Antibody Fv variants against a Shewanella antitoxin domain protein

The target is a Shewanella protein containing an antitoxin Xre/MbcA/ParS-like toxin-binding domain: MVIFMTTKDLSACDLLRKACDIYKGDRSLAESLFNSDVPALGNKKPNDLLGSPEGRQQVNELLNKMECGEFS

The starting binder is an antibody Fv: VH: QVQLVQSGAEVKKPGASVKVSCKASGYDFLLLALNWVRQAPGQGLEWMGEILPIINISYYDEKFQGRVTMTRDTSISTAYMELSRLRSDDTAVYYCARAGPSQGYSFDYWGQGTTVTVSS VL: DIQMTQSPSFLSASVGDRVTITCRASQSISSYLAWYQQKPEKAPKRLIYKASTLQSGVPSRFSGSGSGTEFTLTISSLQPEDFATYYCQQSYKKEDTFGQGTKLEIK

Binder residues carry H: for the heavy chain or L: for the light chain, and target residues have no prefix. Numbering is sequential along each chain and follows no antibody scheme.

The site combines helices and loops. It offers hydrophobic side chains such as Y23, L29, L33, V38 and M66, charged ones such as K24 and D26, and a mixed stretch from K65 to E70. All structures and outcomes here are computed, not measured, with each effect resting on how a prediction rates the interface.

The first candidate changes Y to V at position H:105 and is predicted to bind far more weakly than the start, which remains the current lead. In CDR-H3, H:Y105 hydrogen bonds to the backbone of D21 and I22 and lies against K24. Valine has neither the reach nor the hydroxyl to do this, a likely cause, although the variant cannot be placed reliably on the target.

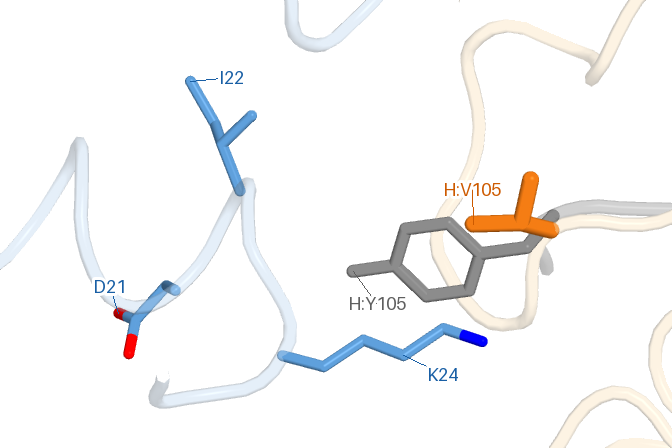
Y to V at H:105, overlaid on the earlier pose, with the old side chain gray, the new one orange, and target D21, I22 and K24 blue. Only one of the repeated predictions is pictured each time, with dashes for its possible hydrogen bonds; the text counts only contacts that most of the models share.

K to G at position L:93 gives a predicted gain and is carried forward. The CDR-L3 lysine only grazes K24, whereas glycine hydrogen bonds to it through the backbone. Removing a positive charge near K24 may make that approach easier.

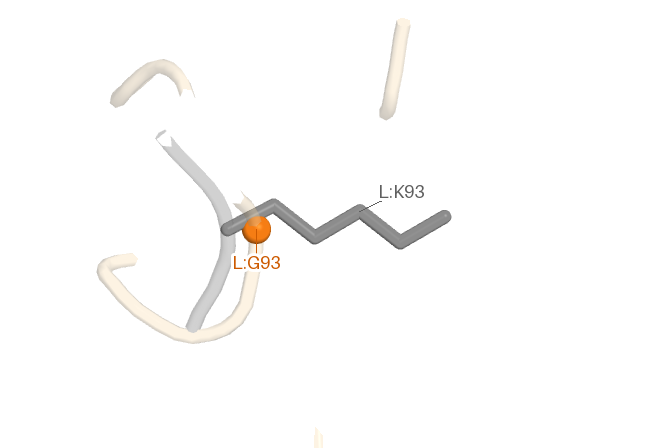
K to G at L:93, with no target residue close enough to draw.

With L to F at position H:52, the Fv is predicted to bind more tightly and becomes the current lead. Both side chains rest on Y23 and L29, but the aromatic ring probably fills the space under CDR-H2 better. New contacts also appear elsewhere: H:I55 meets Y23, H:Y59 hydrogen bonds to D26, and L:D96 forms a salt bridge with K24.

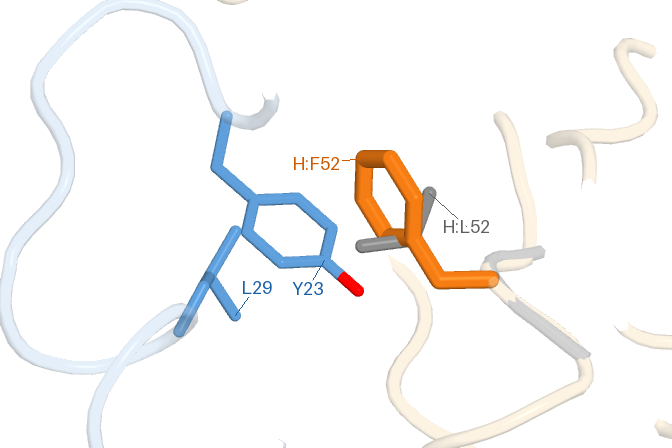
L to F at H:52, beside target Y23 and L29.

Changing F to H at position H:52 brings a predicted loss, so phenylalanine stays. Histidine keeps the Y23 contact but gives up L29, and H:P101 comes away from M66. A smaller, more polar ring seems a poorer match for this hydrophobic patch.

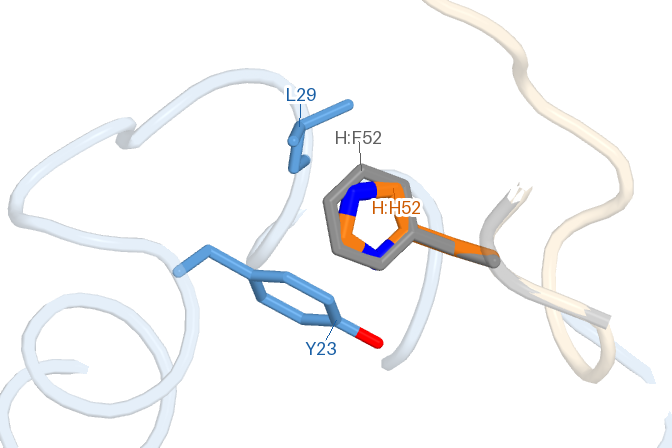
F to H at H:52, beside target Y23 and L29.

A candidate with G to W at position L:93 is predicted to bind more weakly and is set aside. The backbone hydrogen bond to K24 gives way to a glancing contact, much as with lysine. The indole may keep the loop from adopting the shape that bond needs.

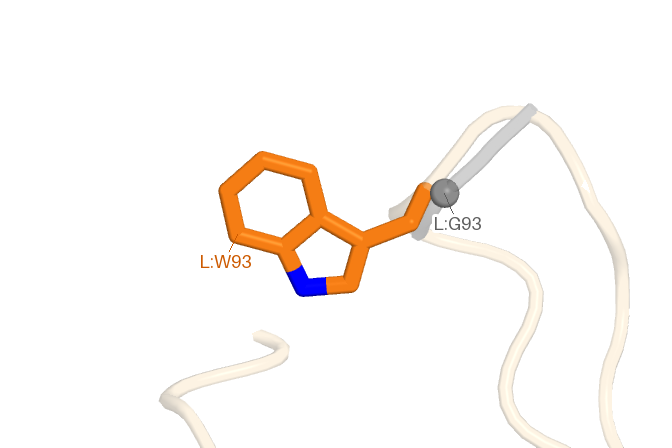
G to W at L:93, with no target residue in drawing range.

The mutation G to V at position H:100 yields a predicted gain and joins the current lead. Glycine has no stable contact, while valine gives CDR-H3 a small hydrophobic surface against C68. H:S102 also settles against E67, and these additions apparently outweigh H:P101 losing touch with I22 and M66.

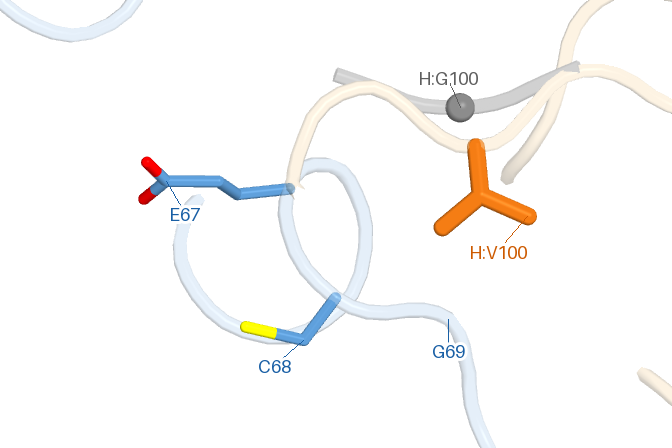
G to V at H:100, with target E67, C68 and G69.

S to R at position H:102 leaves predicted binding about the same, and serine is retained. Both residues lie against E67 and C68 and share a main-chain hydrogen bond with E67. Arginine trades serine's side-chain hydrogen bond to the E67 backbone for a salt bridge with that residue, seemingly an even exchange.

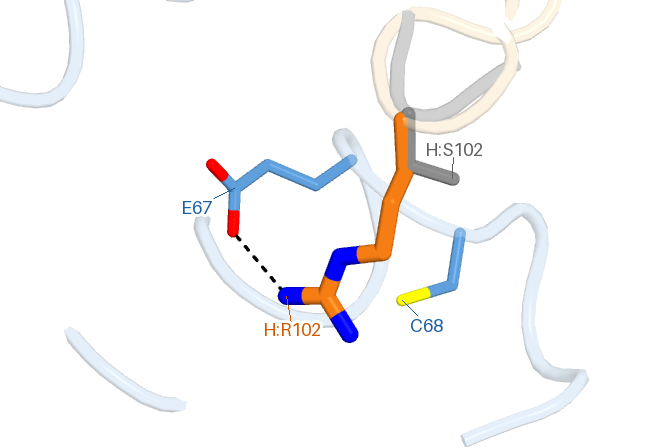
S to R at H:102, with target E67 and C68.

For I to V at position H:57, the prediction is essentially unchanged, as is the current lead. The shorter side chain still reaches L29, which may be all this position requires. H:L31 loses its contact with E70 at no evident cost.

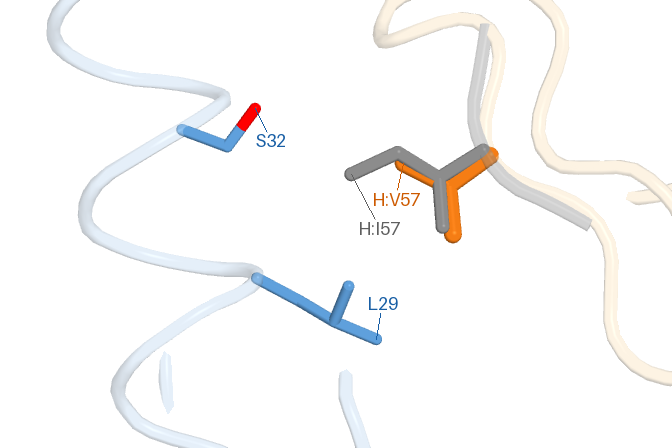
I to V at H:57, near target L29 and S32.

Mutating L to R at position H:31 produces a predicted loss, and leucine is kept. In CDR-H1, leucine sits against K65 and E70. Arginine holds on to K65 and hydrogen bonds to its backbone, but forms no salt bridge with E70 and loses that contact. H:S102 also leaves C68. The lost packing may count for more than the new bond and the easing of a like-charge approach between H:D28 and E70.

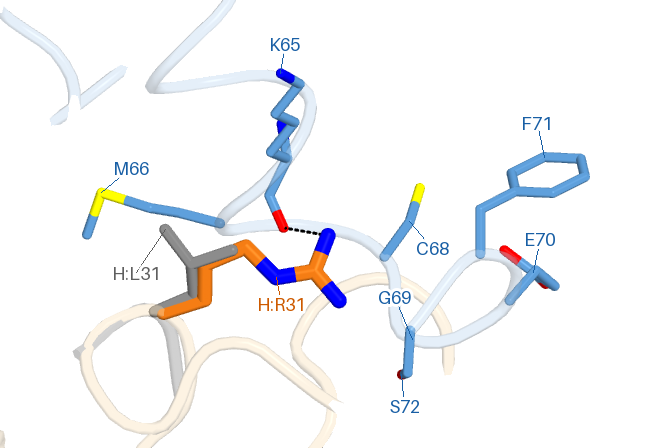
L to R at H:31, with target residues including K65, M66, C68 and E70.

Y to R at position H:27 is predicted to weaken binding and is not adopted. Tyrosine merely brushes E70, and arginine makes no lasting contact. However, H:L31 parts from E70, H:F52 from L29 and H:I54 from M66, suggesting that tyrosine supports the shape of CDR-H1 and the seating of the heavy chain.

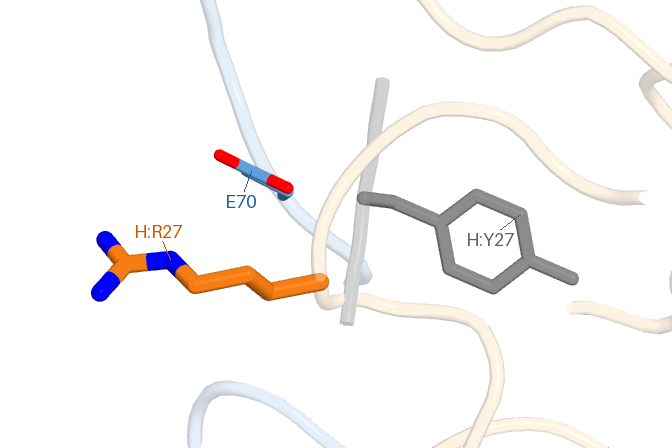
Y to R at H:27, near target E70, with the earlier binder overlaid on the new pose.

The candidate carrying I to G at position H:55 shows a large predicted loss, so the current lead stands. Isoleucine nestles among Y23, L29, S32 and L33, whereas glycine only skims S32. Contacts shift at H:L31, H:I54 and H:P101, but these rearrangements apparently cannot replace the missing hydrophobic side chain.

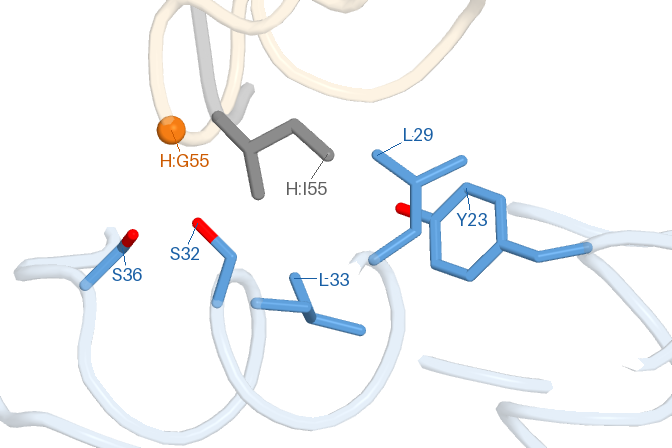
I to G at H:55, with target Y23, L29, S32, L33 and S36.

Y to V at position H:59 makes little difference to predicted binding, and tyrosine remains. Valine loses both the hydrogen bond to D26 and the contact with L29. The contacts alone do not explain why this is tolerated.

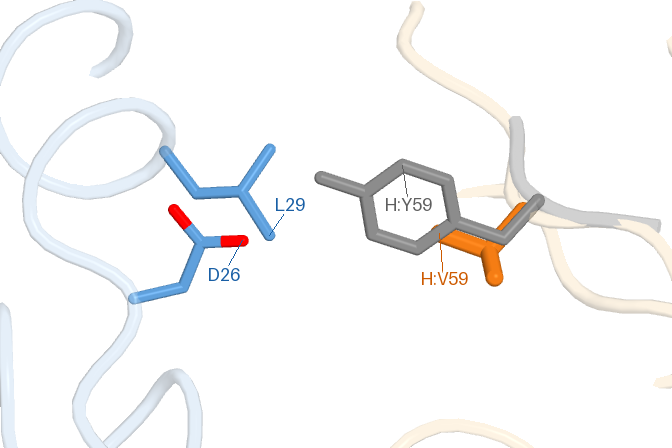
Y to V at H:59, with target D26 and L29.

With G to Y at position L:93, the Fv is predicted to bind about as tightly as the current lead, which keeps glycine. Tyrosine preserves the backbone hydrogen bond to K24. Size alone therefore seems a poor guide here: glycine and tyrosine make the bond, while the less favored lysine and tryptophan do not.

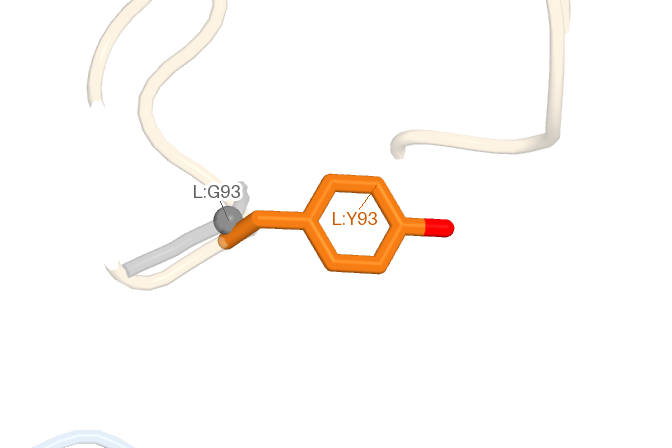
G to Y at L:93, with no target residue near enough to show.

Changing K to N at position L:94 is neutral in the prediction and is not carried forward. Lysine's salt bridge with D26 disappears, and asparagine finds no steady partner. The pair may contribute little because water competes well for charged groups.

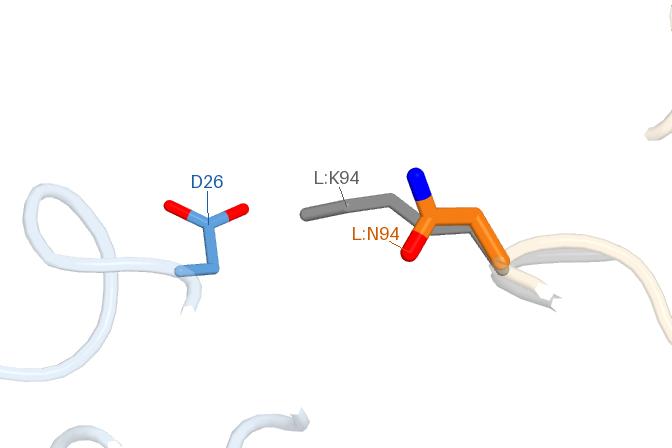
K to N at L:94, with target D26.

Y to E at position L:92 gives neither a predicted gain nor a loss, leaving the current lead in place. Both residues make only marginal contact with K24, and the added negative charge forms no salt bridge with it.

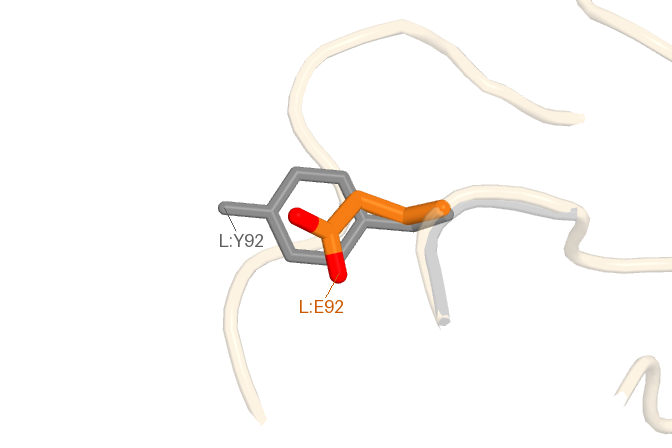
Y to E at L:92, with no target residue close enough to appear.

The best design overall combines K to G at position L:93, L to F at position H:52 and G to V at position H:100, and is predicted to bind far more tightly than the start, with a confidently modelled interface: VH: QVQLVQSGAEVKKPGASVKVSCKASGYDFLLLALNWVRQAPGQGLEWMGEIFPIINISYYDEKFQGRVTMTRDTSISTAYMELSRLRSDDTAVYYCARAVPSQGYSFDYWGQGTTVTVSS VL: DIQMTQSPSFLSASVGDRVTITCRASQSISSYLAWYQQKPEKAPKRLIYKASTLQSGVPSRFSGSGSGTEFTLTISSLQPEDFATYYCQQSYGKEDTFGQGTKLEIK

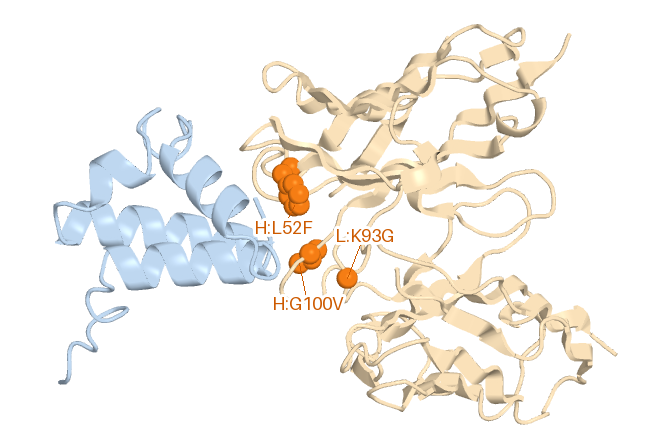
The whole final complex, with the target pale blue, the binder pale orange, and side chains that differ from the start as orange spheres.

Against this target, the predictions favor a hydrophobic CDR-H2 over Y23, L29 and L33, with phenylalanine at H:52 and a substantial aliphatic side chain at H:55. In CDR-H3 they favor valine at H:100 against C68 and tyrosine at H:105 reaching the backbone of D21 and I22. They also prefer leucine at H:31, tyrosine at H:27, and an L:93 residue whose backbone can bond to K24. Positions H:57, H:59, H:102, L:92 and L:94 tolerate the substitutions tried, and adding a salt bridge at H:102 or removing one at L:94 matters little. The changes to avoid, by these predictions, are cutting back H:55 or H:105, histidine at H:52, arginine at H:27 or H:31, and lysine or tryptophan at L:93.